# A nanobody against a lactose/cellobiose IIA subunit

The binder covers a helical surface where charged and polar side chains mix with hydrophobic ones. That surface belongs to the lactose/cellobiose-specific IIA subunit of a Bacillota phosphotransferase system (PTS). Every structure and change in binding described here is computed, not measured.

Target sequence: MEDIETLLMQIISYSGDCKSSCIEALDLFKEEDYSQANSKLESAYNSLLKAKKIHAKLLSESVDSSTMQISLFLVHAEDQMMSAETIITLVRKFLEIIKKEEGKSND

Starting nanobody: QVQLVESGGGSVQAGGSLRLSCAASGNIDILDVVGWFRQAPGKEREGVAALDLDSGSTYYADSVKGRFTVSLDNAKNTVYLQMNSLKPEDTALYYCAANLFARPSQALKAGVYIYWGQGTQVTVSA

Predicted complex (target, then binder):
Amino acid sequence: MEDIETLLMQIISYSGDCKSSCIEALDLFKEEDYSQANSKLESAYNSLLKAKKIHAKLLSESVDSSTMQISLFLVHAEDQMMSAETIITLVRKFLEIIKKEEGKSND
Amino acid sequence: QVQLVESGGGSVQAGGSLRLSCAASGNIDILDVVGWFRQAPGKEREGVAALDLDSGSTYYADSVKGRFTVSLDNAKNTVYLQMNSLKPEDTALYYCAANLFARPSQALKAGVYIYWGQGTQVTVSA
């Protein structure tokens, strides 16, 4: 089992990867590179999934242990993961709007 | 981590019918569109039909309109392609594909899809 600081750093890193991939995906959609844009969006979802799995592991271990302390490192990992989830959710909504507007034009 | 498995291919005489199935598994909640593509020997892969999973909108190549119908069974996470009035020209390897986002104008373009099944052969004899 990796130590808790390593797991928290991994959550932060995967959350950052998710956010970066979301921005790259939007840039690629703007450039009409749909294949690479979809690949980057998939990468964003995969990074967030990895962060969530580590987070779930930490939650499970804290239920079994009385030693999990609140720290700035823990709070930072939580806020970075929430930030990543918020950003990917908004990106998804923007893409839905773009799809709906194109459907109107084609009718 | 999405897996697509096609089934239902086979041999049929012209005028006959077949129904292809595409079963999806894994992290399928992220999918936006499912498409059916086909490739005859020596030809490029071409879009046949697609279904927008959110709106229910369907898209068809001109060559199959009125003969092919795409549909979804949510309970089985399976997309179907009903192929009626089959012609020898429909002979091909048929692929199921899925994507996280596709504009309506891109729904039948193979190059934008990132998940692919292994394919199922459809052979239509004269």

Residues are numbered sequentially along each chain, not by an antibody scheme. Each design makes one substitution in the template, the best binder so far.

## CDR2 and CDR3 along the helices

Binder Ser57, in CDR2, has no lasting contact with the target. Is binding better after Ser57 to Arg, or not?

Prediction: Not better; about unchanged. Arginine forms a salt bridge with target Asp107, but pairing with the chain's last, possibly mobile residue may be worth little.

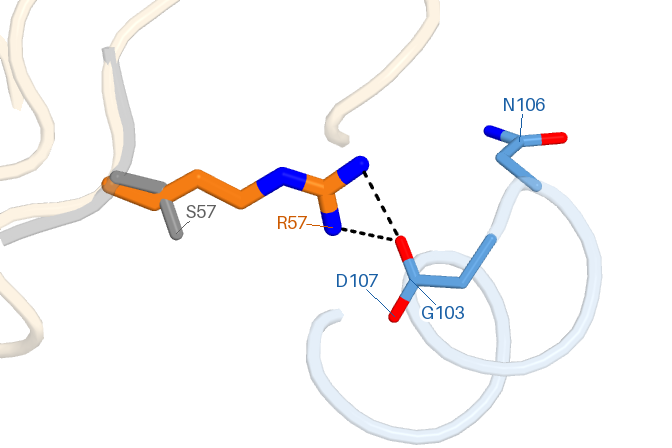
Ser57 to Arg near target Asn106 and Asp107, with the old side chain gray, the new one orange and target residues blue. Only one of the repeated predictions is pictured each time, with dashes for its possible hydrogen bonds; the text counts only contacts that most of the models share.

Val112, in CDR3, rests against target Tyr34. Would ordering Val112 to Ala give a better binder than the template?

Prediction: Yes, a better binder, and this design becomes the template. Alanine still touches target Tyr34, while binder Gly111 loses its backbone hydrogen bond to target Ser35. These contacts do not explain the gain, though a smaller side chain may let the loop settle more easily.

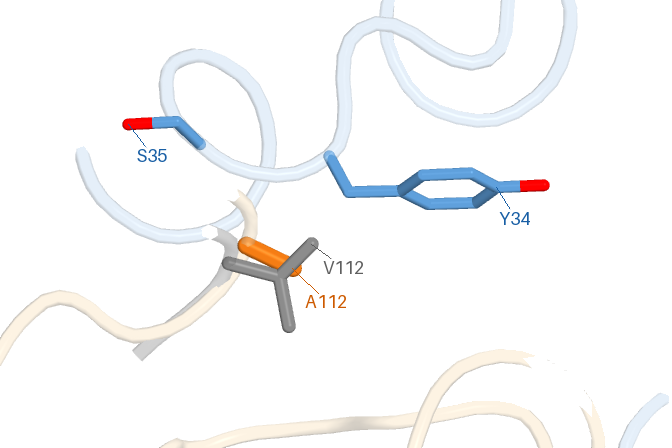
Val112 to Ala beside target Tyr34 and Ser35.

Leu100, in CDR3, lies against target Leu41, Glu42 and Tyr45, and its backbone hydrogen-bonds to target Asn38 and Arg92. Which word fits binding after Leu100 to Lys: stronger or weaker?

Prediction: Much weaker. No reliable bound arrangement emerges. Placing a charged group on this largely hydrophobic patch is probably costly.

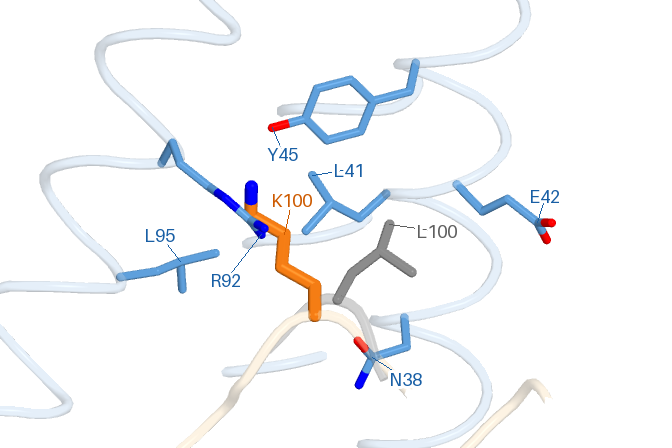
Leu100 to Lys, overlaid on the template's pose, with target Leu41, Glu42 and Tyr45.

## Around target Glu96, Glu42 and Tyr45

Asp54, in CDR2, sits near another negative charge, target Glu96. Is Asp54 to Glu likely to strengthen binding?

Prediction: No, probably neutral. Glutamate only grazes target Glu96, and since it keeps the charge, the electrostatics presumably change little.

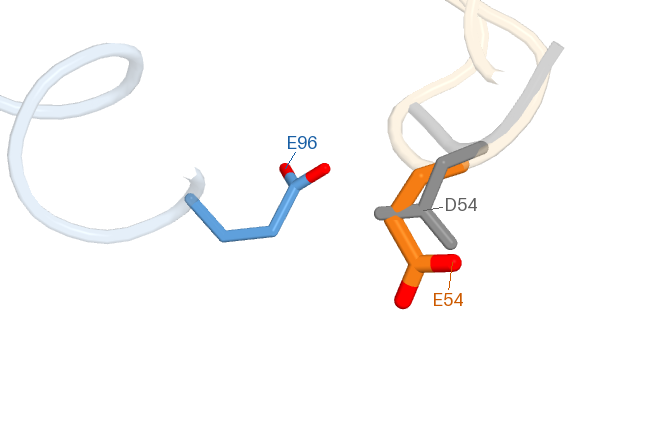
Asp54 to Glu near target Glu96.

Tyr115, in CDR3, leans on target Glu42 and hydrogen-bonds to it. How does Tyr115 to Val change binding?

Prediction: It leaves binding about as is. Valine makes no persistent target contact, and binder Asn99 stops touching target Asn38. The tyrosine's hydrogen bond may offer little over bonds to water.

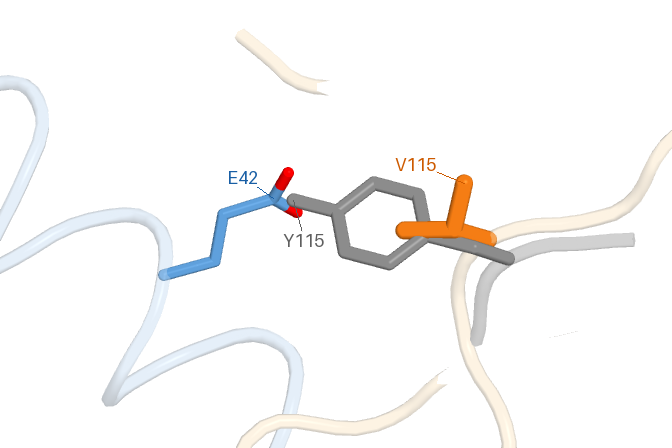
Tyr115 to Val near target Glu42.

Ile30, in CDR1, touches target Tyr45 and makes a backbone hydrogen bond to target Arg92. Is binding better after Ile30 to Tyr, or not?

Prediction: Not better; much the same. Tyrosine lies against target Tyr45 and Arg92, and binder Asn27 reaches target Leu49. However, binder positions 30 and 100 lose their backbone bonds to target Arg92, so gains and losses may cancel.

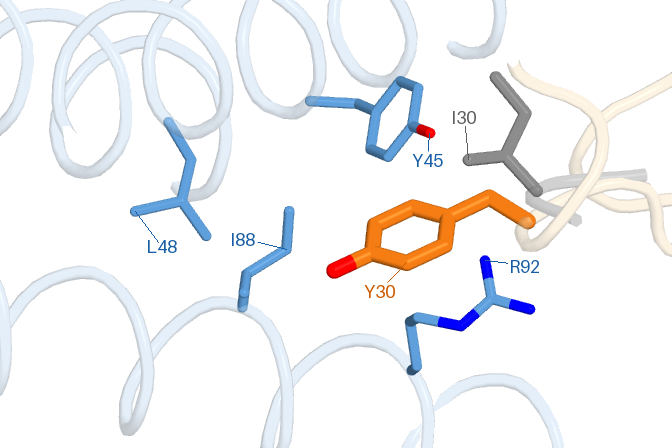
Ile30 to Tyr with target Tyr45 and Arg92.

Binder Leu100 fits against target Leu41, Glu42 and Tyr45. Would ordering Leu100 to Tyr give a better binder?

Prediction: No, a worse binder. Tyrosine keeps these contacts and both backbone hydrogen bonds, and adds packing against target Asn38. The contacts alone do not explain the loss; a rigid ring may fit less comfortably than branched leucine.

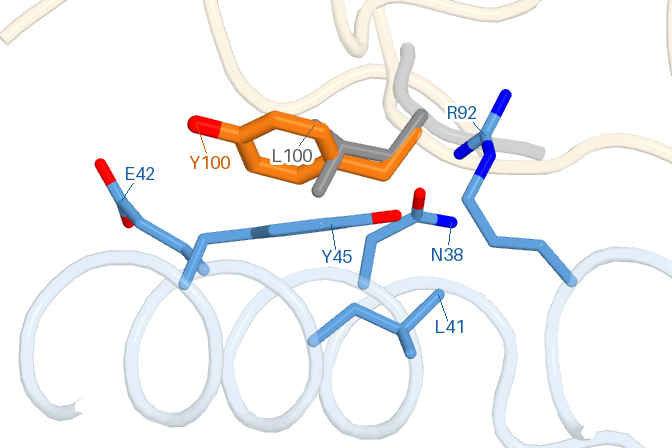
Leu100 to Tyr among target Asn38, Leu41, Glu42 and Tyr45.

## Between target Asn38 and Lys99

Binder Asn99, in CDR3, rests on target Asn38. Is binding stronger or weaker after Asn99 to Asp?

Prediction: Far weaker. The design finds no dependable position on the target. Because the shape hardly changes, the likely cause is the new negative charge or the loss of a side-chain hydrogen-bond donor.

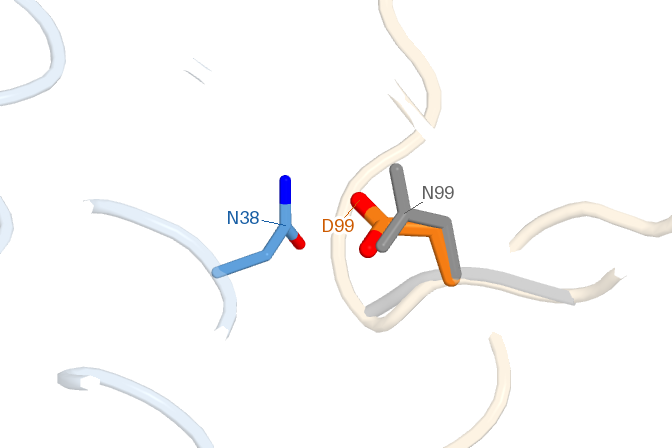
Asn99 to Asp, overlaid on the template's pose, beside target Asn38.

Phe101, in CDR3, nestles against target Phe29, Leu95 and Lys99, with a backbone hydrogen bond to target Asn38. Is Phe101 to Leu likely to strengthen binding?

Prediction: No, it probably weakens it greatly. No convincing complex forms. Leucine is hydrophobic too, which suggests that this site needs the ring's size and flat shape.

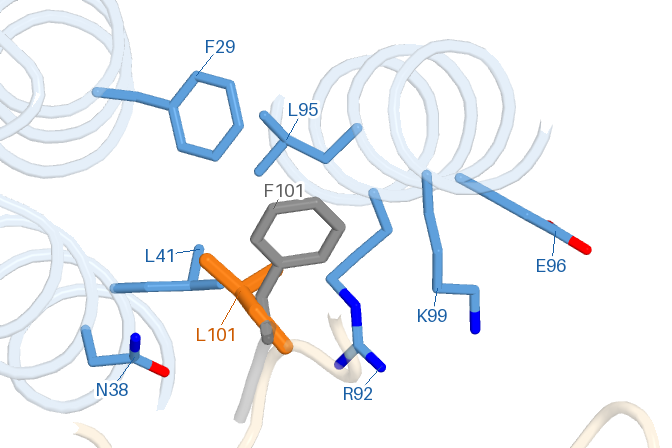
Phe101 to Leu with target Phe29, Leu95 and Lys99.

Asp52, in CDR2, forms a salt bridge with target Lys99. What does Asp52 to Tyr do to binding?

Prediction: It leaves binding roughly as is. The ring lies against the lysine, and that packing may make up for the lost charge pair.

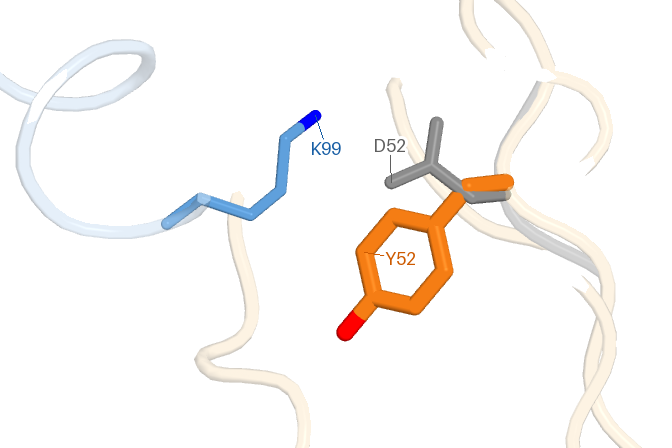
Asp52 to Tyr beside target Lys99.

The template still has Asn99 touching target Asn38. Is binding better after Asn99 to Thr, or not?

Prediction: Better, yes, and Thr99 joins Ala112 in the template. Threonine hydrogen-bonds to target Asn38, as the backbone of binder Ala112 now does, and binder Arg103 gains contact with target Ile98. Unlike aspartate, threonine is neutral and has a side-chain hydrogen-bond donor, which may help seat the loop.

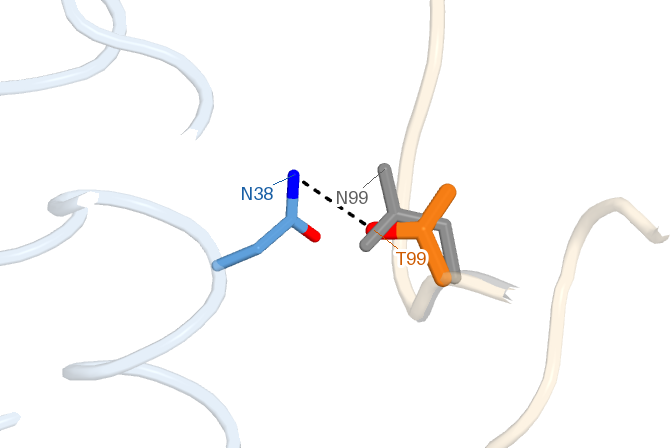
Asn99 to Thr beside target Asn38.

Binder Asp52 still pairs with target Lys99. Would ordering Asp52 to Arg improve on the new template?

Prediction: No, it gives a worse binder. Arginine touches the lysine, bringing positive charges together, and binder Arg103 leaves target Ile98. Binder Asp54 picks up a salt bridge to the lysine, apparently too little to compensate. Since neutral tyrosine is tolerated here, repulsion is the likely problem.

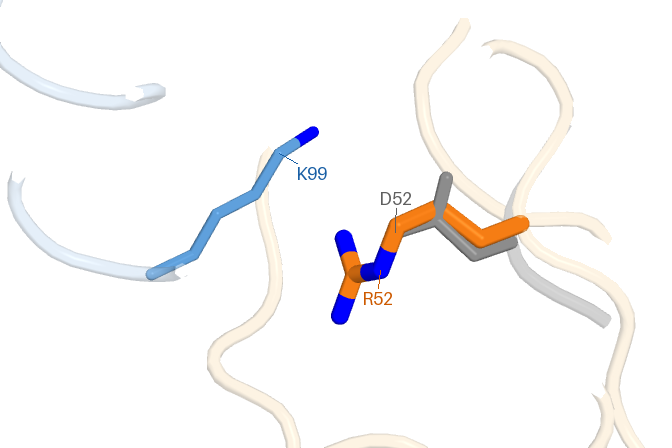
Asp52 to Arg beside target Lys99.

Binder Ala107, in CDR3, makes no consistent target contact. Which describes binding after Ala107 to Met: stronger or weaker?

Prediction: Neither; about equal. Methionine just brushes target Lys99, probably burying too little surface to matter.

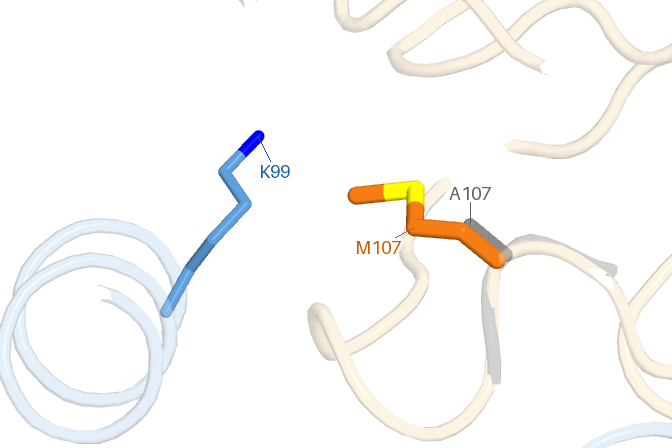
Ala107 to Met near target Lys99.

Asp32, in CDR1, also forms a salt bridge with target Lys99. Is Asp32 to Trp likely to strengthen binding?

Prediction: No, it probably weakens it. Tryptophan spreads over target Arg92, Leu95 and Glu96, but the salt bridge goes. So do the backbone bonds from binder Ile30 and Leu100 to target Arg92, and binder Arg103's contact with target Ile98. The bulky ring may push neighbouring parts out of place.

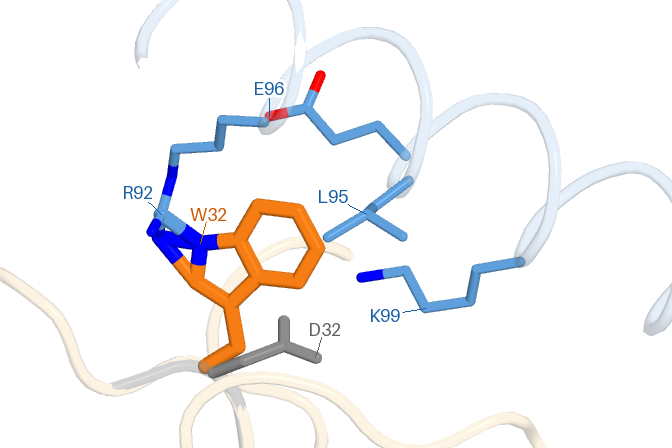
Asp32 to Trp with target Arg92, Leu95, Glu96 and Lys99.

## Along the CDR3 loop

Binder Leu100 still covers target Leu41, Glu42 and Tyr45, its backbone bonded to target Asn38 and Arg92. How does Leu100 to Phe change binding?

Prediction: It erodes binding severely. The ring touches the same residues, but binder positions 30 and 100 lose their backbone bonds to target Arg92. Together with the tyrosine design, this suggests that aromatic rings fit poorly here.

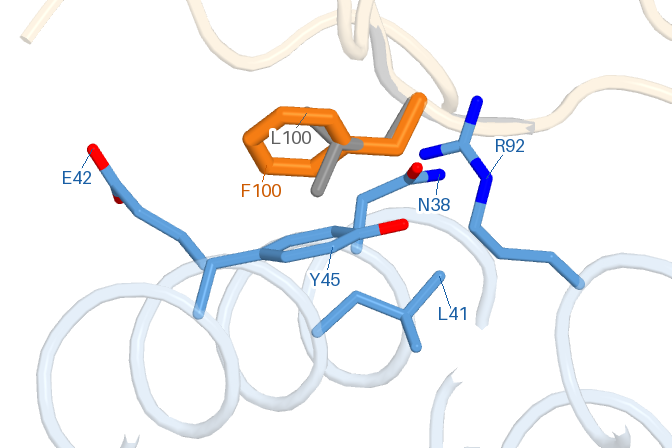
Leu100 to Phe among target Leu41, Glu42, Tyr45 and Arg92.

Binder Pro104 sits against target Lys99 and Glu102. Is binding better after Pro104 to Leu, or not?

Prediction: Not better; essentially unchanged. Leucine keeps both contacts and adds a backbone hydrogen bond to target Glu102, plausibly through the amide hydrogen that proline lacks. Binder Arg103 loses touch with target Ile98, perhaps offsetting this.

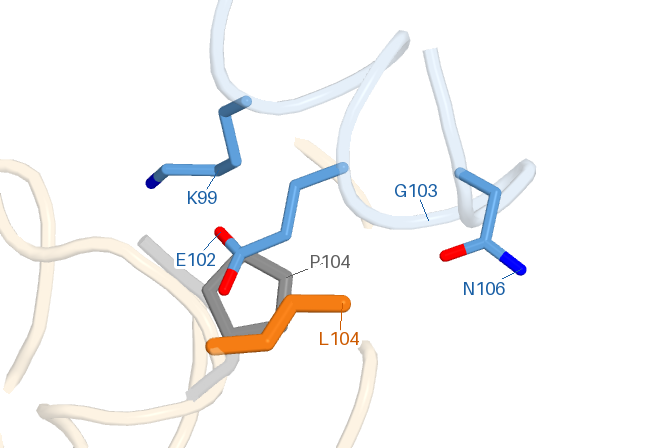
Pro104 to Leu beside target Lys99 and Glu102.

In the current template, Gly111 shares a backbone-to-backbone hydrogen bond with target Ser35. Would ordering Gly111 to Ala give a better binder?

Prediction: No, a roughly equivalent binder. The bond persists, and the added methyl group seems to find no partner.

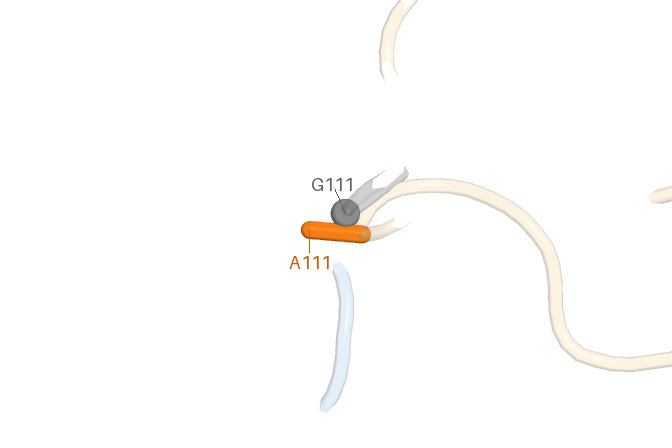
Gly111 to Ala, with no target residue close enough to draw.

Binder Arg103 lies along target Tyr34, Ile98 and Glu102, forming a salt bridge with the glutamate. Is binding stronger or weaker after Arg103 to Met?

Prediction: Neither; about equal. Methionine contacts target Ile98, Lys99 and Glu102 without the salt bridge, suggesting that a long uncharged side chain can serve as well.

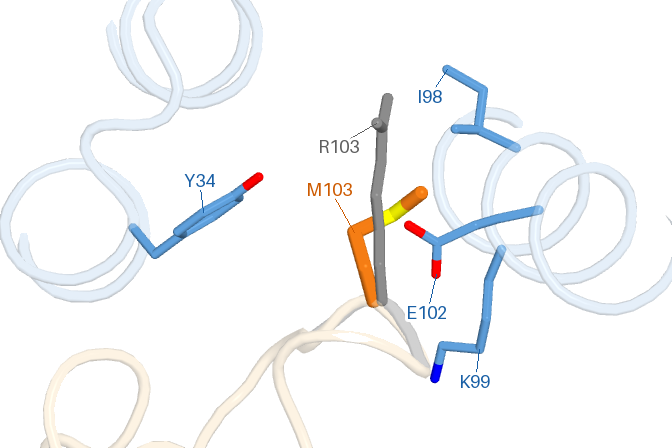
Arg103 to Met with target Tyr34, Ile98, Lys99 and Glu102.

## The whole interface

The best design carries Val112 to Ala and Asn99 to Thr. It is predicted to bind far better than the starting nanobody, with moderate confidence in the modelled interface.

Final sequence: QVQLVESGGGSVQAGGSLRLSCAASGNIDILDVVGWFRQAPGKEREGVAALDLDSGSTYYADSVKGRFTVSLDNAKNTVYLQMNSLKPEDTALYYCAATLFARPSQALKAGAYIYWGQGTQVTVSA

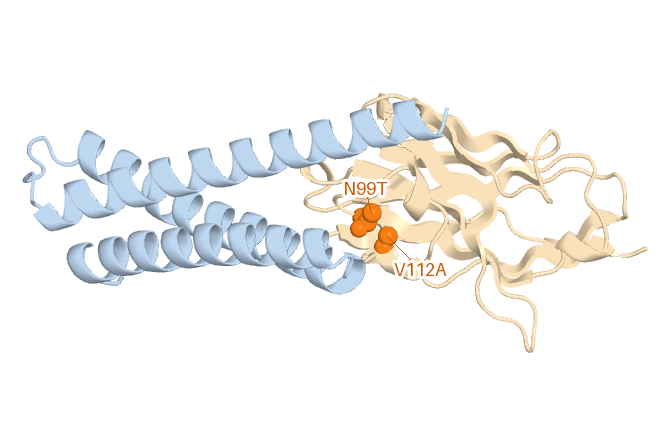
The final complex, with the target pale blue, the binder pale orange and the substituted Thr99 and Ala112 side chains as orange spheres.

The predictions favor an interface carried by CDR3. Binder position 100 prefers leucine against target Leu41 and Tyr45, while position 101 prefers phenylalanine against target Phe29 and Leu95. Around target Asn38, the favored binder residues are a neutral, hydrogen-bonding threonine at 99 and a small alanine at 112. Facing target Lys99, aspartate suits binder position 32, and either aspartate or tyrosine suits 52.

Binder positions 30, 54, 57, 103, 104, 107, 111 and 115 each accept the substitution tried without predicted gain, so a new contact alone is a poor guide. The predictions argue against lysine or aromatic rings at binder position 100, leucine at 101, negative charge at 99, positive charge at 52 and bulky tryptophan at 32.